How does an antibody grip a mostly helical surface where acidic side chains, which are costly to strip of water, lie among oily leucines and phenylalanines and the occasional arginine? That is the problem posed by this site on a CGCGG family rSAM-modified RiPP protein from Bacilli. All structures here are modeled, so read every effect on binding as a prediction rather than a measurement.

Target sequence: MGNWSANLETEEYAADRNLILNDSVEAILETNPGNFVNLAVSEAHGNPDAYLVPFLEERFGTSIRIQFIDQCGCGGYVYRVFRQSAAM

Starting antibody Fv: VH: QVQLVQSGAEVKKPGASVKVSCKASGYTFDLPQANWVRQAPGQGLEWMGEIYFNTGTAYYDEKFQGRVTMTRDTSISTAYMELSRLRSDDTAVYYCARYSIRKSITLIYWGQGTTVTVSS VL: DIQMTQSPSFLSASVGDRVTITCRASQSIGKYLAWYQQKPEKAPKRLIYKASTLDSGVPSRFSGSGSGTEFTLTISSLQPEDFATYYCQQYYSFEWTFGQGTKLEIK

The two are predicted to dock like this:
């Protein structure tokens, strides 16, 4: 995948934080190095800064960079996750 | 190629502790964690926990909480698992396992296993 | 934690047979299930991840299916080298759990 967005705001994610965590990992793995994926995550489990960002940093380390983009009008959070180029 | 090499077999008495090491060689930049899995003779696989190299944070199965400590040394790409207050039913082969976060495939690497025998 | 139950525990079959091993999770794990093959005196080898994706170098006679709580591993035409114990493993939670194993014996 080049640059794209993953919608993690659907009803199944509100019931299941682990699904957010696992599908975020898979979205990053599907993203080509040098590209990004925007992760759209609701506030159903609180601010993703507290749980999602640390989780992804543990798993990917310096192979990714996470940027908070904005809170969308729907109340969700958007995180742009850059996957580092293969030169690493 | 990535290879995981574990420390040698151990014979311990009940009440003692054992510390098993697992050193990765080759390209390790894409191996952010290590898992520990044990297997008693004739039994199935039992996950013990995992540790992340970047944070040093470990997560343990509740069965081992309070007896297991996992650590790492990033400078030599080595993970450690220490199990304390050993009992005879801790006799097992202890494996380390690490997975890669490569672009096209995710690979799982296993160490050769470390036999720990606990006997009086 | 999430319990994984395999069936059967033992399976005996002939070369060329189609065999199926099942794995049931105590709660939904989505597609976050792996299958391992372990031969005597060897470390486990992952065959399948994400329920149905074959690892590199795994023969195409192996396939996986399922999602949620019910999963299957299928070997379409059993070969002599397939004698092994097979484990399912969930990685939906950070606490991995393995099924108890299925020992496959070749007649």
């Amino acid at each position: 995948m080049g640059n794209w967005s993953a919608n993690l705001e659907t009803e199944e994610y509100a019931a299941d934080r682990n699904l957010i965590l696992n599908d975020s990992v898979e979205a990053i793995l599907e993203t080509n190095p040098g590209n990004f994926v925007n992760l759209a995550v609701s506030e159903a489990h609180g601010n993703p800064d507290a749980y999602l960002v640390p989780f992804l940093e543990e798993r990917f380390g310096t192979s990714i960079r996470i940027q908070f983009i904005d809170q969308c009008g729907c109340g969700g959070y958007v995180y742009r996750v850059f996957r580092q180029s293969a030169a690493m | 190629q990535v290879q995981l090499v574990q420390s040698g077999a151990e014979v311990k008495k009940p009440g003692a502790s054992v510390k098993v090491s697992c050193k990765a060689s080759g390209y390790t930049f894409d191996l952010p964690q290590a898992n520990w899995v044990r297997q008693a003779p004739g039994q199935g696989l039992e996950w013990m926990g995992e540790i992340y190299f970047n944070t040093g944070t470990a997560y343990y199965d509740e069965k081992f909480q309070g007896r297991v400590t996992m650590t790492r040394d990033t400078s030599i790409s080595t993970a450690y698992m220490e199990l304390s207050r050993l009992r005879s039913d801790d006799t097992a082969v202890y494996y380390c396992a690490r997975y890669s976060i490569r672009k096209s495939i995710t690979l799982i690497y296993w160490g050769q296993g470390t036999t720990v025998t606990v006997s009086s | 934690d999430i319990q994984m139950t395999q069936s059967p525990s033992f399976l005996s079959a002939s070369v060329g047979d189609r065999v199926t091993i099942t794995c049931r999770a105590s709660q939904s794990i989505g597609k976050y299930l792996a299958w391992y093959q372990q031969k005597p005196e060897k470390a486990p080898k992952r065959l399948i991840y994400k329920a149905s994706t074959l690892d590199s170098g795994v023969p195409s006679r192996f396939s996986g299916s399922g999602s949620g709580t019910e999963f299957t591993l299928t070997i379409s035409s059993l070969q002599p080298e397939d004698f092994a114990t097979y484990y399912c493993q969930q990685y939906y939670s950070f606490e991995w759990t393995f099924g108890q194993g299925t020992k496959l014996e070749i007649k």

Binder residues carry H: for the heavy chain or L: for the light chain, and unprefixed residues belong to the target. Numbering is sequential along each chain. Each mutant is built from and compared with the template, the best design so far, which is initially the starting Fv.

Problem: For the H:I101T mutant, indicate the direction of any predicted change in binding.

Solution: No clear change is predicted. In CDR-H3, H:I101 rests against F60. The smaller, more polar threonine keeps that contact, and its backbone hydrogen-bonds to R83. Elsewhere, H:F29 meets S63, H:Y99 bonds to the R59 backbone and L:F94 meets L21, yet these additions bring no net benefit. The template stays.

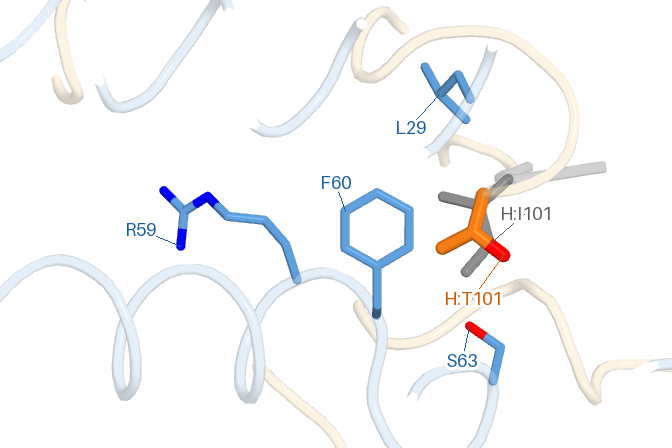
H:I101T is shown with L29, R59, F60 and S63, with the old side chain gray, the new one orange and target residues blue. Each close-up shows one of several predicted models, with close polar atoms joined by dashes; some don't hold up in repeat predictions, and the text doesn't count them.

Problem: For predicted binding, is the mutant with H:T57Q and L:Y32F an upgrade or a downgrade?

Solution: A predicted downgrade. In CDR-L1, L:Y32 lies against N22 and E26 and hydrogen-bonds to D23 and the backbone of N22 and D23, whereas H:T57 in CDR-H2 only grazes E58. Phenylalanine lacks the hydroxyl for those bonds, a plausible cost. However, the mutant cannot be placed reliably on the target, and neither swap is tested alone. Both are dropped.

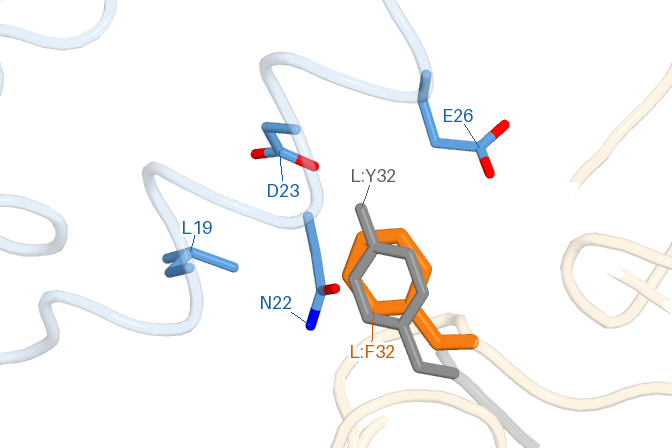
L:Y32F is shown with L19, N22, D23 and E26.

Problem: Were the binder to carry H:N54K, how would it fare relative to the template?

Solution: Likely worse, by prediction. In CDR-H2, H:N54 hydrogen-bonds to the E57 backbone and leans on E58. Lysine might seem suited to two glutamates, but its long, flexible chain may be a poor substitute for a short amide beside the backbone. The mutant's modeled position is too uncertain to confirm this, and asparagine stays.

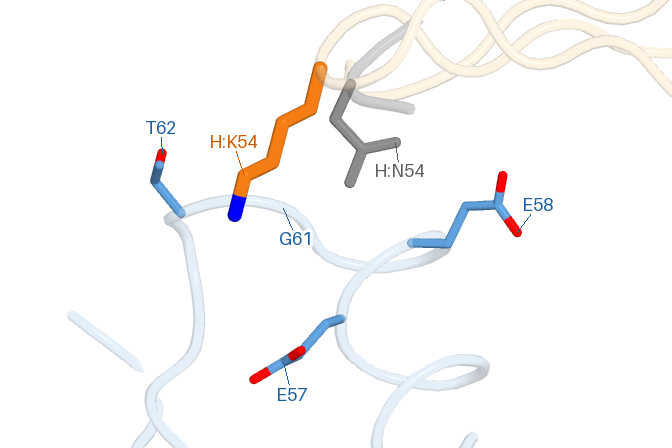
H:N54K is shown with E57, E58, G61 and T62.

Problem: For H:R102K, indicate the direction of any predicted change in binding.

Solution: Downward: predicted binding deteriorates. H:R102 in CDR-H3 only brushes R83, and lysine preserves its positive charge. No dependable bound arrangement emerges for the mutant, so the contacts leave this loss unexplained. The swap is not kept.

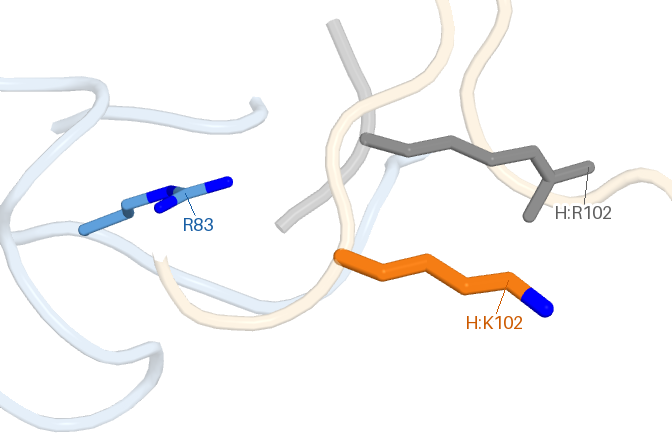
H:R102K is shown with R83.

Problem: For predicted binding, is L:G30Y an upgrade or a downgrade?

Solution: A large predicted upgrade. L:G30 in CDR-L1 has no side chain and makes no lasting contact, while tyrosine reaches L19. Nearby, L:Y92 also gains contact with L19, a hydrogen bond to that residue's backbone, and another from its own backbone to N18. The new ring probably helps both by covering an oily leucine and by steadying its neighbor. This mutant becomes the template.

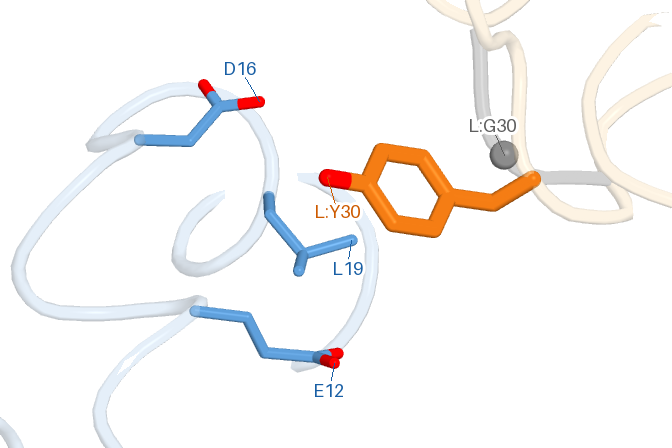
L:G30Y is shown with E12, D16 and L19.

Problem: Were the binder to carry H:I101L, how would it fare relative to the template?

Solution: It is expected to be on par. In this template, isoleucine touches F60 and bonds through its backbone to R83, and leucine does the same. Together with the threonine result, this suggests that the position tolerates several shapes of modest size. Isoleucine stays.

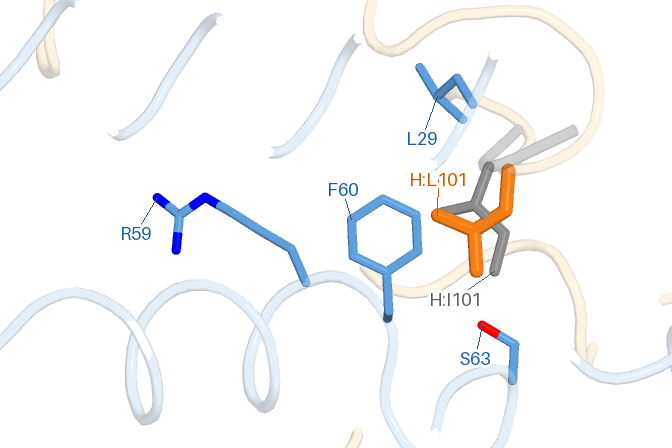
H:I101L is shown with L29, R59, F60 and S63.

Problem: For H:F29L, indicate the direction of any predicted change in binding.

Solution: Predicted binding stays about level. H:F29 in CDR-H1 sits against S63, whereas leucine merely skims A87. A ring touching a small polar loop residue apparently contributes little. The template is unchanged.

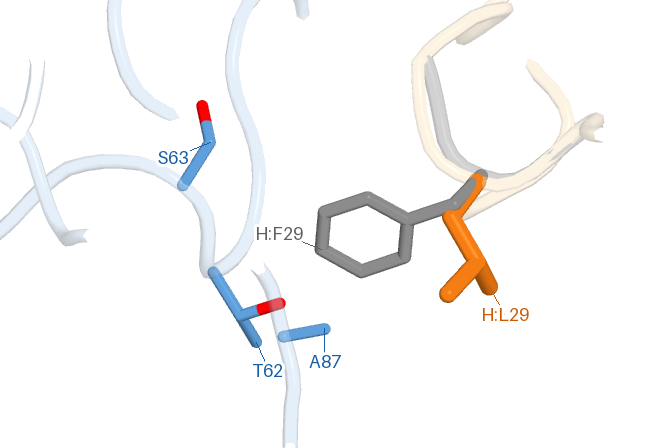
H:F29L is shown with T62, S63 and A87.

Problem: For predicted binding, is L:Y92K an upgrade or a downgrade?

Solution: A predicted downgrade. In CDR-L3, L:Y92 spreads across N18, L19 and N22, hydrogen-bonds to D16 and the L19 backbone, and bonds through its own backbone to N18 and N22. Lysine forms a salt bridge with D16 but otherwise retains only the backbone bond to N22. Although L:F94 gains contact with N18 and L21, a charge pair seems unable to replace the ring's broad fit. Tyrosine stays.

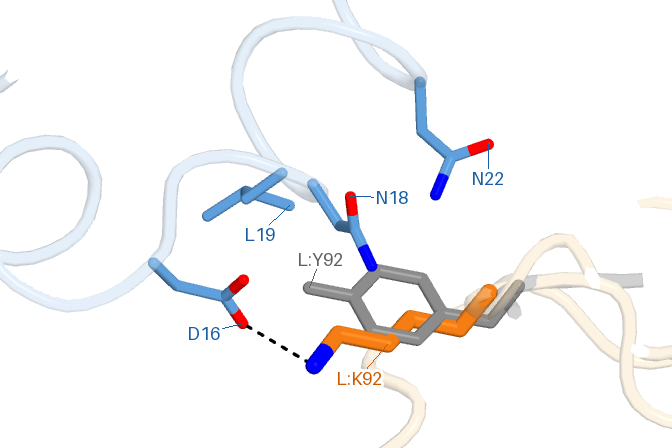
L:Y92K is shown with D16, N18, L19 and N22.

Problem: Were the binder to carry H:N54R, how would it fare relative to the template?

Solution: It is expected to fare worse. Here H:N54 makes only glancing contact with E57, E58 and G61, and arginine grazes E57 and G61 without forming a salt bridge. Meanwhile, the backbone bond to R83 passes from H:I101 to H:K103, and H:I101 picks up L29. These shifts give no clear cause, though the lysine and arginine results together suggest that long cationic side chains suit this position poorly. The swap is dropped.

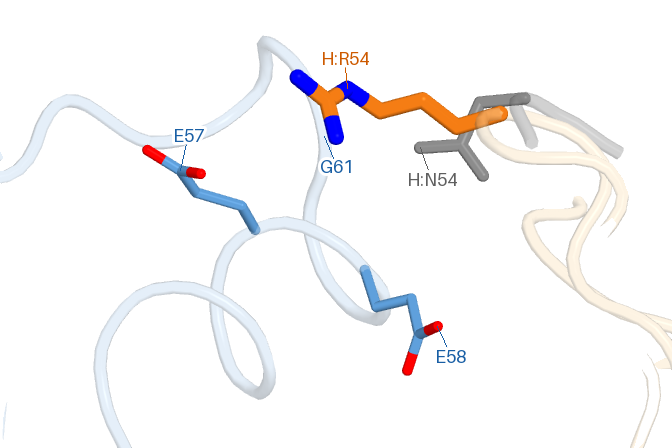
H:N54R is shown with E57, E58 and G61.

Problem: For H:T57N, indicate the direction of any predicted change in binding.

Solution: Upward: predicted binding improves. Threonine hardly reaches E58, but asparagine hydrogen-bonds to it. Its amide places a donor farther from the backbone than threonine's hydroxyl does, which probably closes the gap to the glutamate. H:T57N joins L:G30Y in the template.

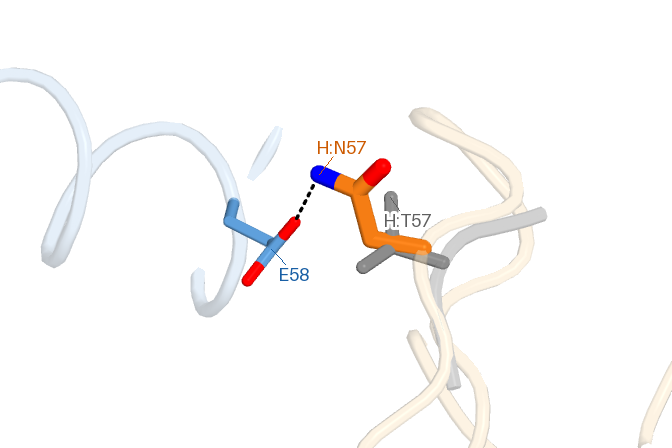
H:T57N is shown with E58.

Problem: For predicted binding, is the mutant with H:Y27N and H:Y52I an upgrade or a downgrade?

Solution: A large predicted downgrade. H:Y27 in CDR-H1 touches M88, a contact that asparagine loses. H:Y52 in CDR-H2 spans E58 and R59, while isoleucine reaches only E58. H:N54 also lets go of E57 and E58, and L:Y92 no longer presses on N22. H:E50 gains a salt bridge with R59 and L:F94 meets F55, but H:R102 comes close to the similarly charged R83. Losing the flat ring at H:52 may loosen its loop's hold, though the two swaps cannot be separated. Neither is kept.

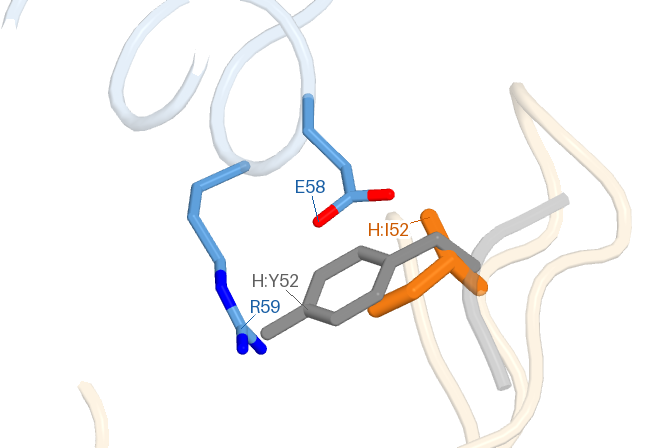
H:Y52I is shown with E58 and R59.

Problem: Were the binder to carry H:R102A and H:S104G, how would it fare relative to the template?

Solution: Likely on par, by prediction. In CDR-H3, H:R102 brushes L29, R83 and M88, and alanine brushes only R83. Serine and glycine at H:104 both just skim L29. The contact of H:Y27 with M88 and the backbone bond from H:I101 to R83 disappear at no evident net cost. Both swapped side chains appear peripheral, so the earlier H:R102K result is hard to attribute to a need for arginine. The template stays.

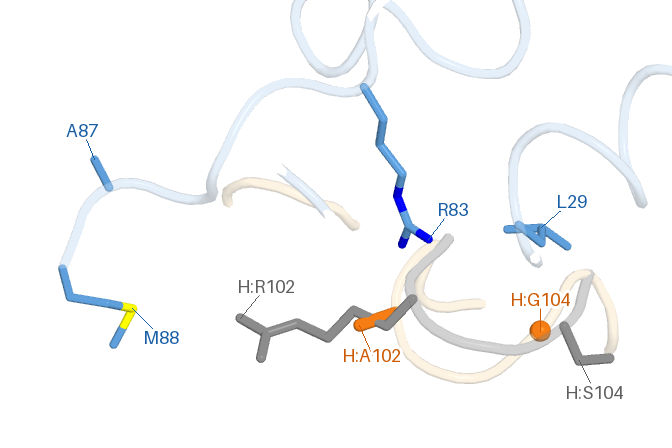
H:R102A and H:S104G are shown with L29, R83, A87 and M88.

Problem: For the mutant with H:Y52F and H:K103Y, indicate the direction of any predicted change in binding.

Solution: Upward: modeled binding improves. Phenylalanine at H:52 covers E58 and R59 as tyrosine does, and H:103 in CDR-H3 only grazes L29 before and after. The new contacts appear elsewhere, as L:F94 settles against L21 and F55. Burying those hydrophobic residues may help, but the contacts at the swapped positions do not explain the gain, and neither swap can take sole credit. Both enter the template.

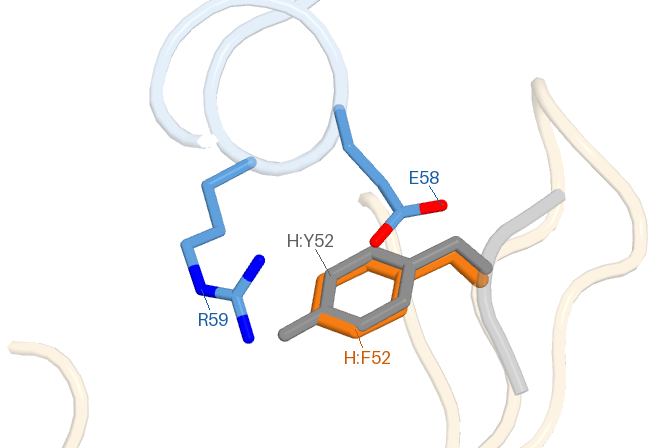
H:Y52F is shown with E58 and R59.

Problem: For predicted binding, is L:Y92E an upgrade or a downgrade?

Solution: A large predicted downgrade. Of the tyrosine's network with D16, N18, L19 and N22, glutamate keeps only the backbone bond to N22, and it brings a negative charge close to D16. L:F94 gains N18 and N22, but H:N54 no longer rests on E58, nor H:I105 on V25. Lysine and glutamate both forfeit the ring, and repulsion plausibly explains why glutamate costs more. Tyrosine stays.

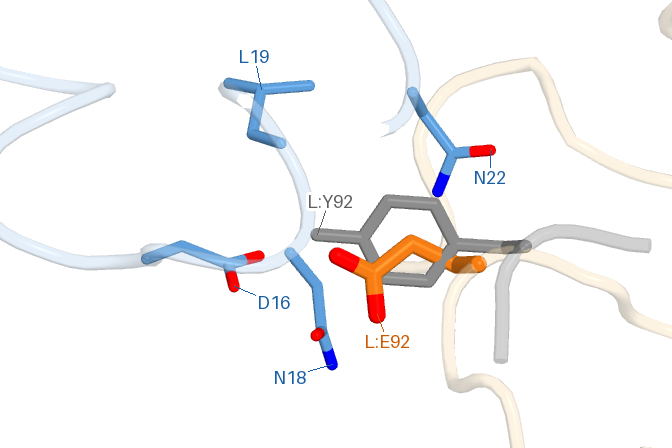
L:Y92E is shown with D16, N18, L19 and N22.

Problem: Were the binder to carry H:F52Y and H:Y59V, how would it fare relative to the template?

Solution: It is expected to fare worse. Tyrosine at H:52 still covers E58 and R59 and adds a hydrogen bond to R59. Also in CDR-H2, H:Y59 lies against E58 and hydrogen-bonds to it, whereas the short valine makes no lasting contact. That loss is the more visible explanation, but H:F52Y also undoes half of an earlier beneficial pair, so either swap may contribute. Both are dropped.

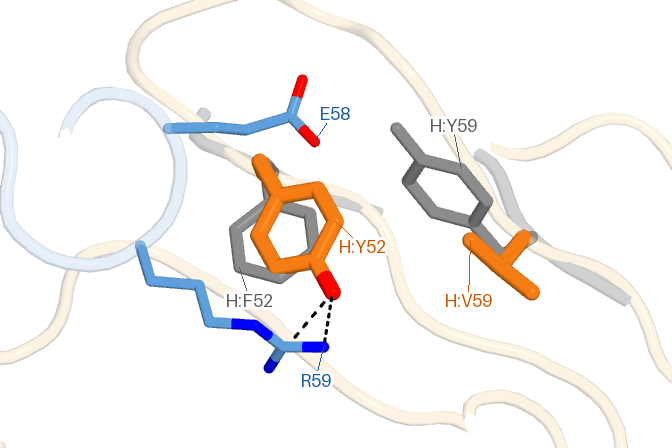
H:F52Y and H:Y59V are shown with E58 and R59.

The best design in the series carries L:G30Y, H:T57N, H:Y52F and H:K103Y. It is predicted to bind far better than the starting Fv, and its interface is modeled with confidence.

Final sequence: VH: QVQLVQSGAEVKKPGASVKVSCKASGYTFDLPQANWVRQAPGQGLEWMGEIFFNTGNAYYDEKFQGRVTMTRDTSISTAYMELSRLRSDDTAVYYCARYSIRYSITLIYWGQGTTVTVSS VL: DIQMTQSPSFLSASVGDRVTITCRASQSIYKYLAWYQQKPEKAPKRLIYKASTLDSGVPSRFSGSGSGTEFTLTISSLQPEDFATYYCQQYYSFEWTFGQGTKLEIK

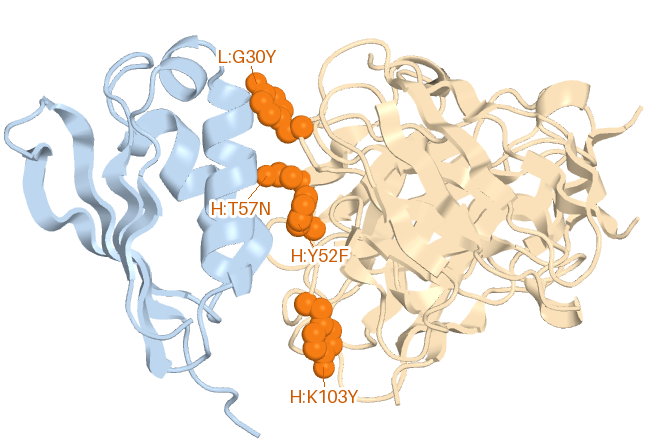
The whole final complex is shown with the target pale blue, the binder pale orange and the side chains that differ from the start as orange spheres.

The predictions favor a binder that holds two helical patches with aromatic rings and neutral hydrogen-bond donors. Along the stretch from D16 to E26, they favor three tyrosines: L:Y30 over L19, L:Y92 across N18, L19 and N22 with a bond to D16, and, on less direct evidence, L:Y32 at N22 and D23. The final model also pairs L:K50 with E26 and sets L:F94 against L21 and F55, though neither position is varied.

Around E58 and R59, the predictions favor short amides at H:54 and H:57. Paired swaps also point to tyrosine at H:59 and a ring at H:52, with phenylalanine there doing best alongside H:Y103. Beside F60, H:101 accepts isoleucine, leucine or threonine.

The predictions argue against long cationic side chains at H:54, lysine at H:102, and trading the interface rings for small aliphatic groups. Lysine and especially glutamate are also disfavored at L:92. Acidic as this site is, close fit and well-placed hydrogen bonds are expected to serve it better than added positive charge.